Interviewer: The target is a DUF3168 domain-containing protein from Azospirillum doebereinerae, possibly just one domain of it, and the binder is a nanobody.

Target sequence: MRLEAFQDRLHDAGLGTAGIDLFTYAMPSSAIEGVMLRATQTPTPINHEMPGYFPAGSFQLVVRAPDPDSGFTKVQACTVALDIRSETVGGYHVHHCRPRHLPLVSPQADGAGLEFAVTFDVNFSLD

Starting nanobody: QVQLQESGGGLVQAGGSLRLSCAASGNSYDRGLMGWYRQAPGKEREFVAAITINGLTVYADSVKGRFTISRDNAKNTVYLQMNSLKPEDTAVYYCASGFGKYWGQGTQVTVSS

Where is the site?

Designer: It spans helical target residues, including A13 and a stretch from D69 to A81, plus nearby loops and strands. Numbering is sequential along each chain, not an antibody scheme. All structures and outcomes here are computed rather than measured.

Interviewer: Estimate how the nanobody replacements G32→A/L56→I affect binding.

Designer: They likely impair it. Binder G32 grazes target A13 and G14, while L56 rests on target V80 and A81. Extra bulk or altered branching may fit poorly, but the candidate has no reliable pose to inspect.

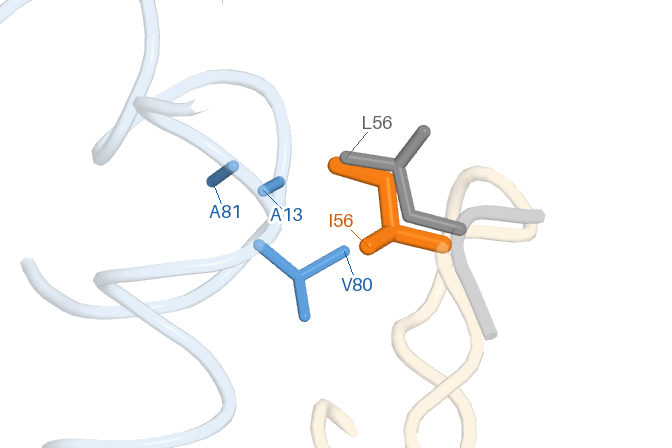
L56→I near target A13, V80 and A81, with the old side chain gray, the new orange and the target blue. In every panel, a dashed line is a polar contact in that particular model; the text follows the consensus of the predictions, so the two can differ.

Interviewer: G32→M/I53→L/F99→H: keep or toss?

Designer: Toss; predicted binding worsens, with no dependable pose. Binder I53 meets target A13, and F99 meets target L15 and K74. Polar histidine may suit that patch less, though any of the three could be responsible.

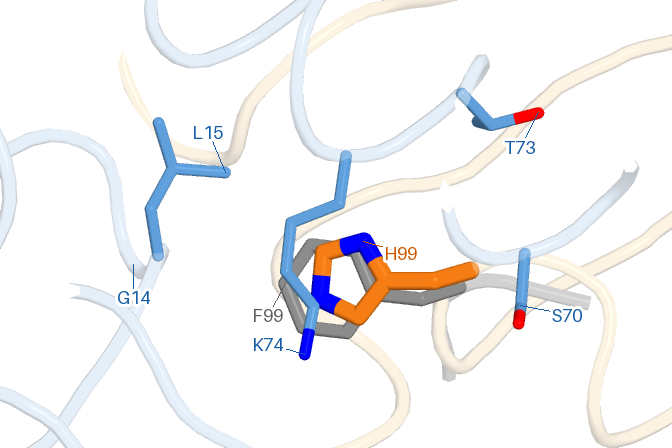
F99→H overlaid on the earlier pose, near target L15, S70 and K74.

Interviewer: Does T57→A/V58→M/K101→H weaken binding?

Designer: Yes, in the prediction, and placement becomes uncertain. Binder T57 brushes target V80, V58 touches target Q76, and K101 forms a salt bridge with target E33. Mostly neutral histidine would replace that charge poorly.

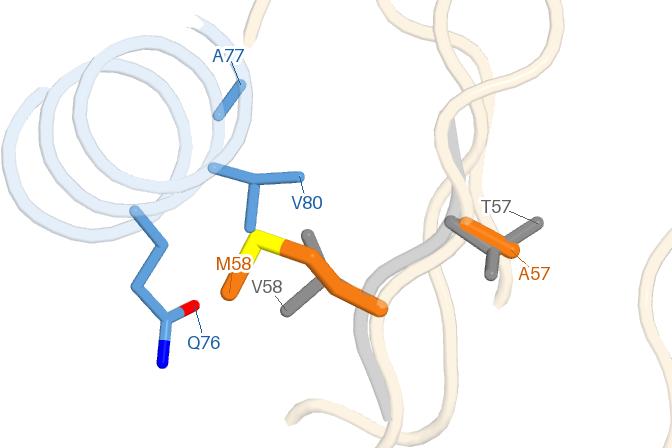
V58→M and T57→A overlaid on the earlier pose, near target Q76, A77 and V80.

Interviewer: Your estimate for T57→F/F99→Y?

Designer: Binding likely suffers. A large ring arrives beside target V80 and a hydroxyl near target L15 and K74. Without a trustworthy pose, I cannot say which matters.

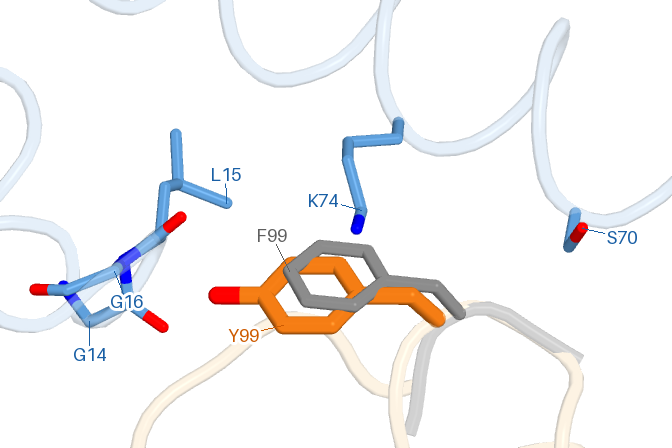
F99→Y overlaid on the earlier pose, near target L15, S70 and K74.

Interviewer: Keep or toss K101→M?

Designer: Toss; modelled binding worsens and no clear pose emerges. Methionine is long but uncharged, so this lone replacement suggests the salt bridge to target E33 matters.

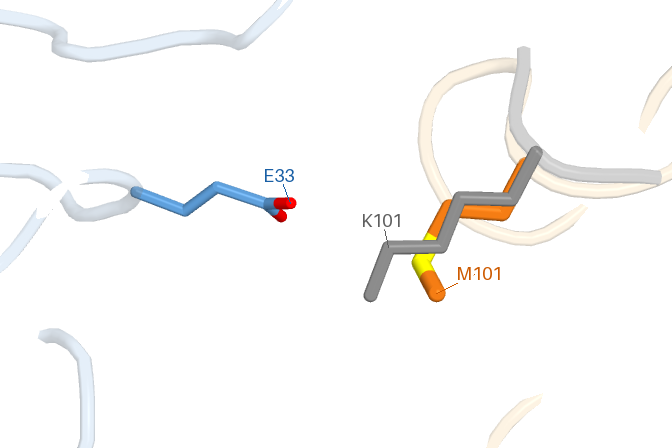
K101→M overlaid on the earlier pose, near target E33.

Interviewer: Is binding weaker with L33→I/I53→L/L56→F?

Designer: It is predicted to be, with no settled pose. Binder L33 nestles against target L15, T73 and A77. All three positions stay hydrophobic, so shape may be the problem.

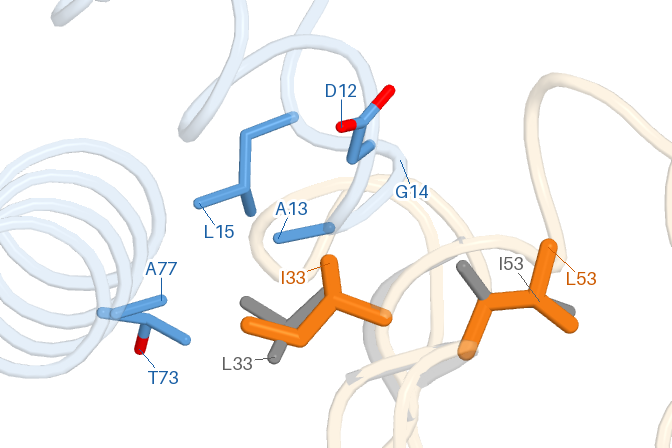
L33→I and I53→L overlaid on the earlier pose, near target A13, L15, T73 and A77.

Interviewer: What do you expect from L33→Y?

Designer: Likely impaired binding. The pose is unreliable, but tyrosine may be too large or polar for leucine's place among target L15, T73 and A77.

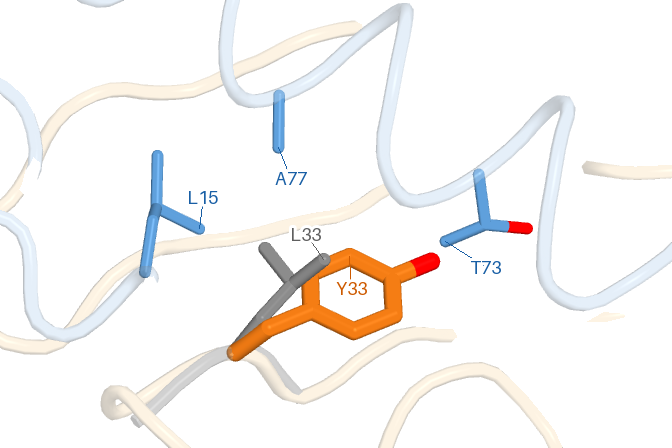
L33→Y overlaid on the earlier pose, near target L15, T73 and A77.

Interviewer: V58→Y: keep or toss?

Designer: Toss; computed binding worsens, without a convincing pose. Valine lies against target Q76, where a rigid ring may crowd the helix.

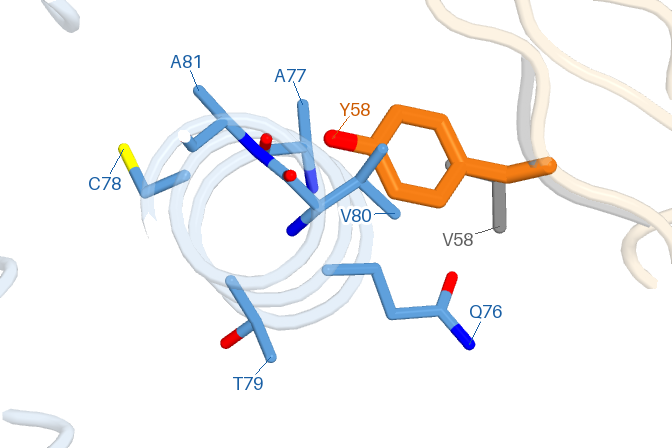
V58→Y overlaid on the earlier pose, near target Q76, A77 and V80.

Interviewer: Does Y29→N/L56→P/F99→M weaken binding?

Designer: The prediction says yes, and leaves the pose unresolved. Binder Y29 only skims target T17 and D21. Two rings go, and proline could distort the backbone near target V80 and A81, so the cause is ambiguous.

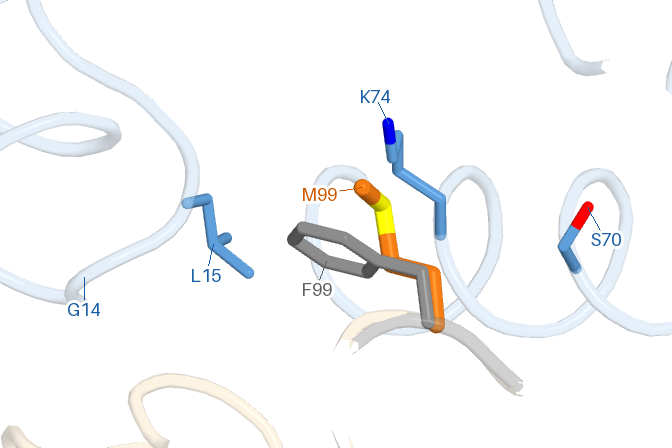
F99→M overlaid on the earlier pose, near target L15, S70 and K74.

Interviewer: Estimate the effect of Y29→F/N54→K.

Designer: It likely impairs binding. Binder position 29 loses its hydroxyl near target D21, and a long, charged side chain replaces N54 against target A13. No firm pose separates their effects.

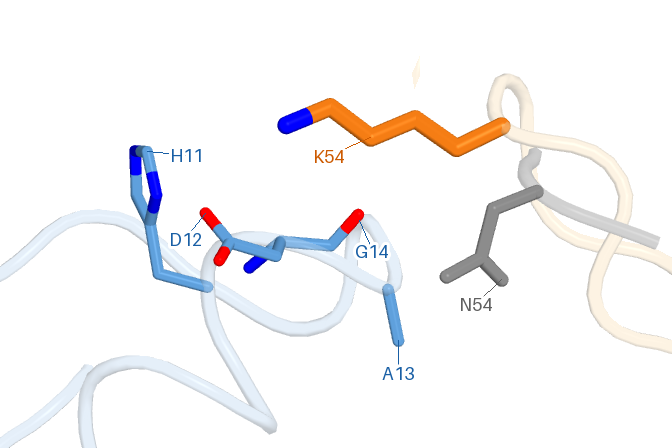
N54→K near target H11, D12, A13 and G14.

Interviewer: Keep or toss V58→I/K101→R?

Designer: Keep; predicted binding improves, making this the running best. Binder I58 retains target Q76 and reaches A77, while R101 preserves the salt bridge to target E33. Binder N54 also gains a hydrogen bond to the backbone of target D12. Either replacement could account for the gain.

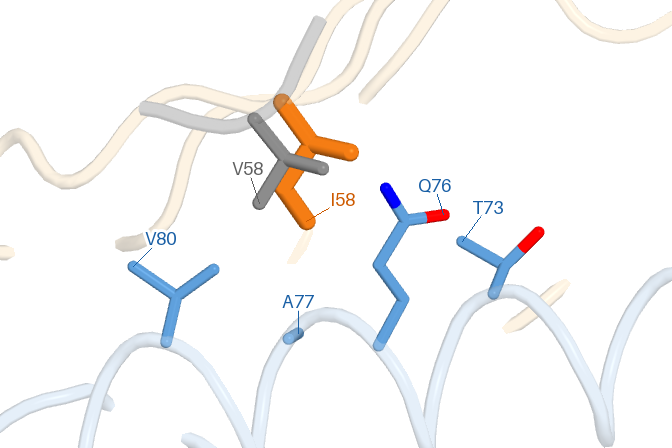
V58→I near target T73, Q76, A77 and V80.

Interviewer: Does adding T52→M weaken binding?

Designer: No, it is predicted to strengthen it, and joins the running best. Threonine touches only target A13; methionine also reaches L15, A77 and V80, apparently filling a hydrophobic hollow. Binder Y29 picks up target I20 and binder I53 picks up target G14, although N54 loses its new hydrogen bond.

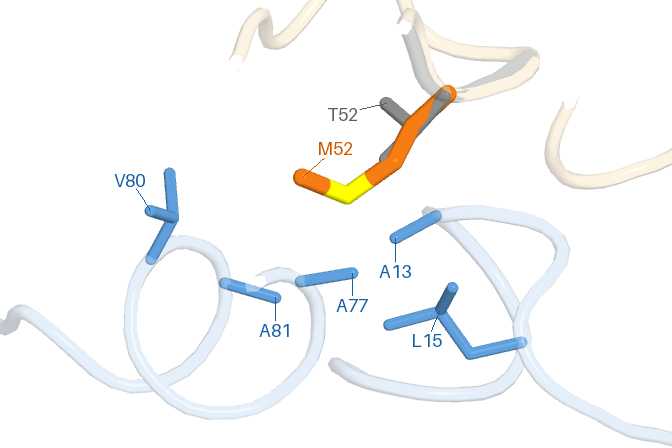
T52→M near target A13, L15, A77, V80 and A81.

Interviewer: Your estimate for N54→I/F99→W?

Designer: Likely much weaker binding, with no credible pose. In the running best, binder N54 touches target D12 and A13, and F99 touches target L15, S70 and K74. Lost polarity or added bulk could be at fault.

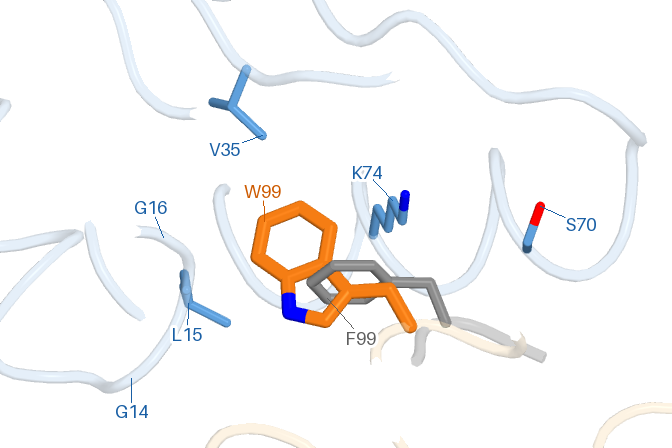
F99→W near target L15, V35, S70 and K74.

Interviewer: L56→I/I58→F: keep or toss?

Designer: Toss; modelled binding worsens sharply and the pose is uncertain. Binder L56 and I58 cover target Q76, A77, V80 and A81. Both earlier branching at 56 and a ring at 58 echo previous setbacks, suggesting a shape-sensitive helix face.

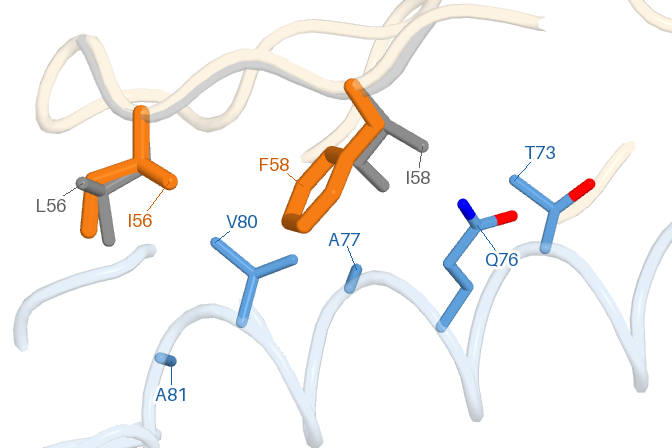
I58→F and L56→I overlaid on the earlier pose, near target Q76, A77, V80 and A81.

Interviewer: Does F99→W alone weaken binding?

Designer: No, predicted binding is about the same, so the running best stands. Tryptophan keeps target K74 but trades L15 and S70 for G34 and V35. The earlier drop therefore seems due to N54→I or the pairing.

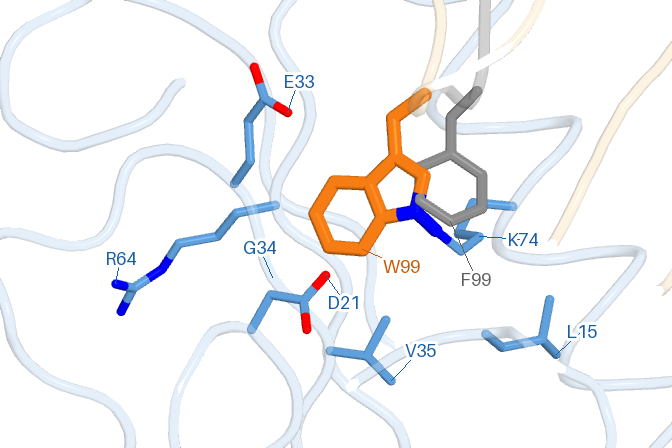
F99→W near target D21, E33, G34, V35 and K74.

Interviewer: Estimate what Y29→L/N54→T does.

Designer: It likely impairs binding. Binder Y29 now lies along target T17, I20 and D21, hydrogen-bonding to D21; leucine loses that bond and only grazes T17 and I20. Binder T54 keeps target A13 but loses D12, and binder I53 leaves target G14. Either replacement may contribute.

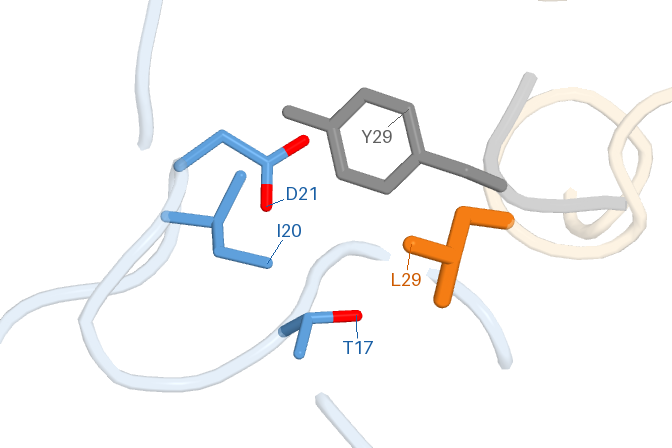
Y29→L near target T17, I20 and D21.

Interviewer: Keep or toss L33→H?

Designer: Toss; computed binding is far worse, with no reliable pose. Leucine sits against target L15 and A77, a nonpolar spot that seems to suit histidine poorly, as with tyrosine.

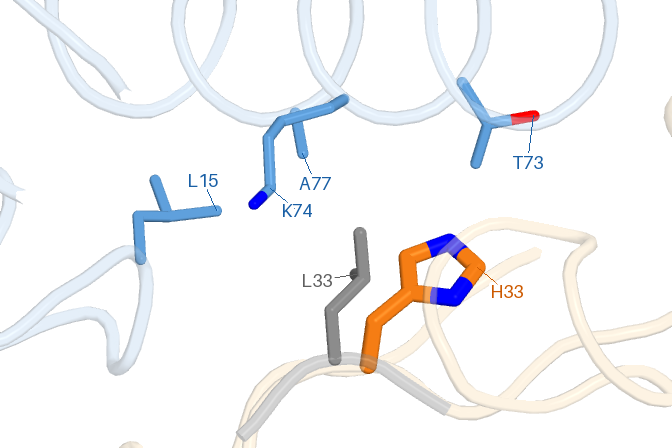
L33→H near target L15, T73, K74 and A77.

Interviewer: Does L56→R weaken binding?

Designer: Yes, greatly, in the prediction. Arginine still touches target V80 and hydrogen-bonds to its backbone, but loses A81 and approaches target R9, where like charges probably repel. Binder Y29 also trades target I20 for G16.

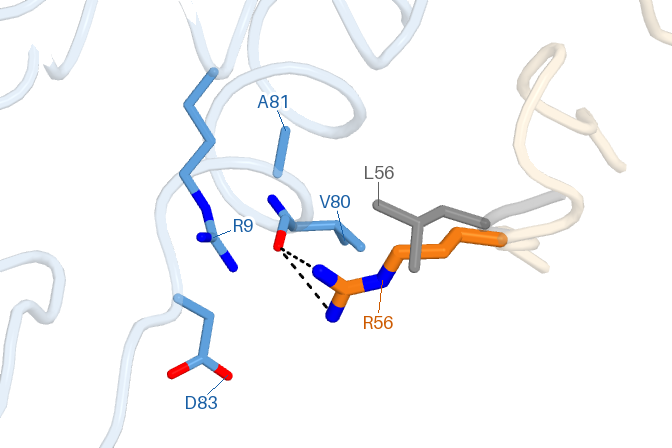
L56→R near target R9, V80, A81 and D83.

Interviewer: Your estimate for Y59→S/F99→W/G100→N?

Designer: It likely improves binding greatly, so all three are kept. Binder W99 gives up target L15 and S70, but hydrogen-bonds to D21 and contacts E33, G34, V35, V63, A65 and K74. Binder positions 59 and 100 had no steady contacts; S59 now brushes target Q76 and N100 meets target S70. Binder L33 gains target K74 and binder I58 gains target T73 and V80, while Y29 loses target I20 and R101 keeps its salt bridge with less packing. Since tryptophan alone changes little, its companions may help seat it, though their contributions are not separated.

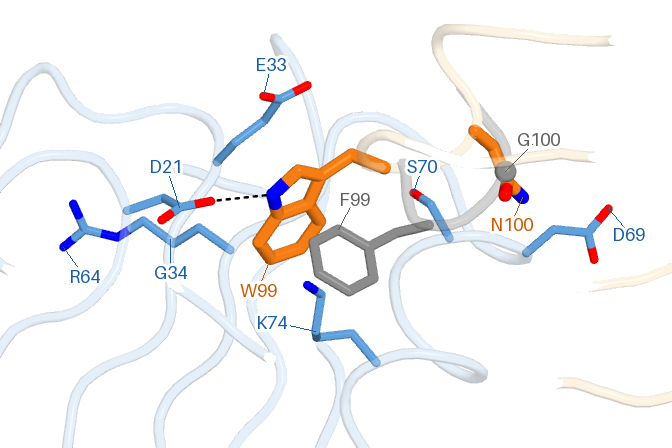
F99→W and G100→N near target D21, E33, G34, S70 and K74.

Interviewer: Which design is best overall?

Designer: That one, carrying T52→M/V58→I/Y59→S/F99→W/G100→N/K101→R. Its interface is confidently modelled and its predicted binding is far better than the starting nanobody's.

Final sequence: QVQLQESGGGLVQAGGSLRLSCAASGNSYDRGLMGWYRQAPGKEREFVAAIMINGLTISADSVKGRFTISRDNAKNTVYLQMNSLKPEDTAVYYCASGWNRYWGQGTQVTVSS

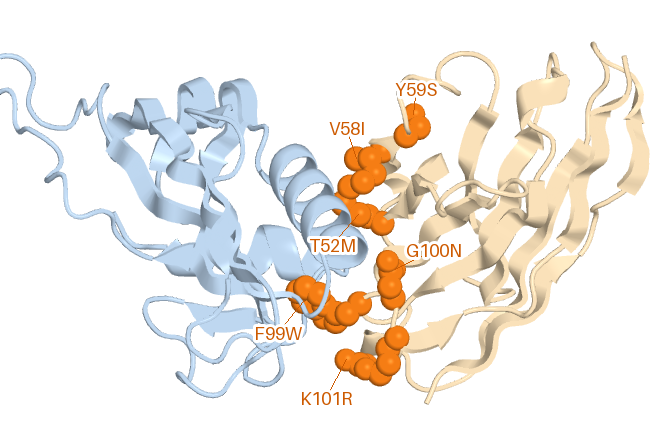
The final complex, target pale blue and binder pale orange, with changed side chains as orange spheres.

Interviewer: What does this target want from a binder?

Designer: The predictions favor nonpolar, non-aromatic side chains at binder L33, M52, I53, L56 and I58, covering target A13, L15 and the helix face from T73 to A81. They favor a positive charge at binder 101 for target E33, and tryptophan at 99, together with S59 and N100, reaching the target's strands and D21. Framework Y37 supplies hydrogen bonds to target T73 and the D69 backbone.

They disfavor polar rings at binder 33, aromatics at 58, a positive charge at 56 near target R9, and a neutral residue at 101. Binder Y29, G32 and N54 look safest left alone, though each changes only alongside other replacements.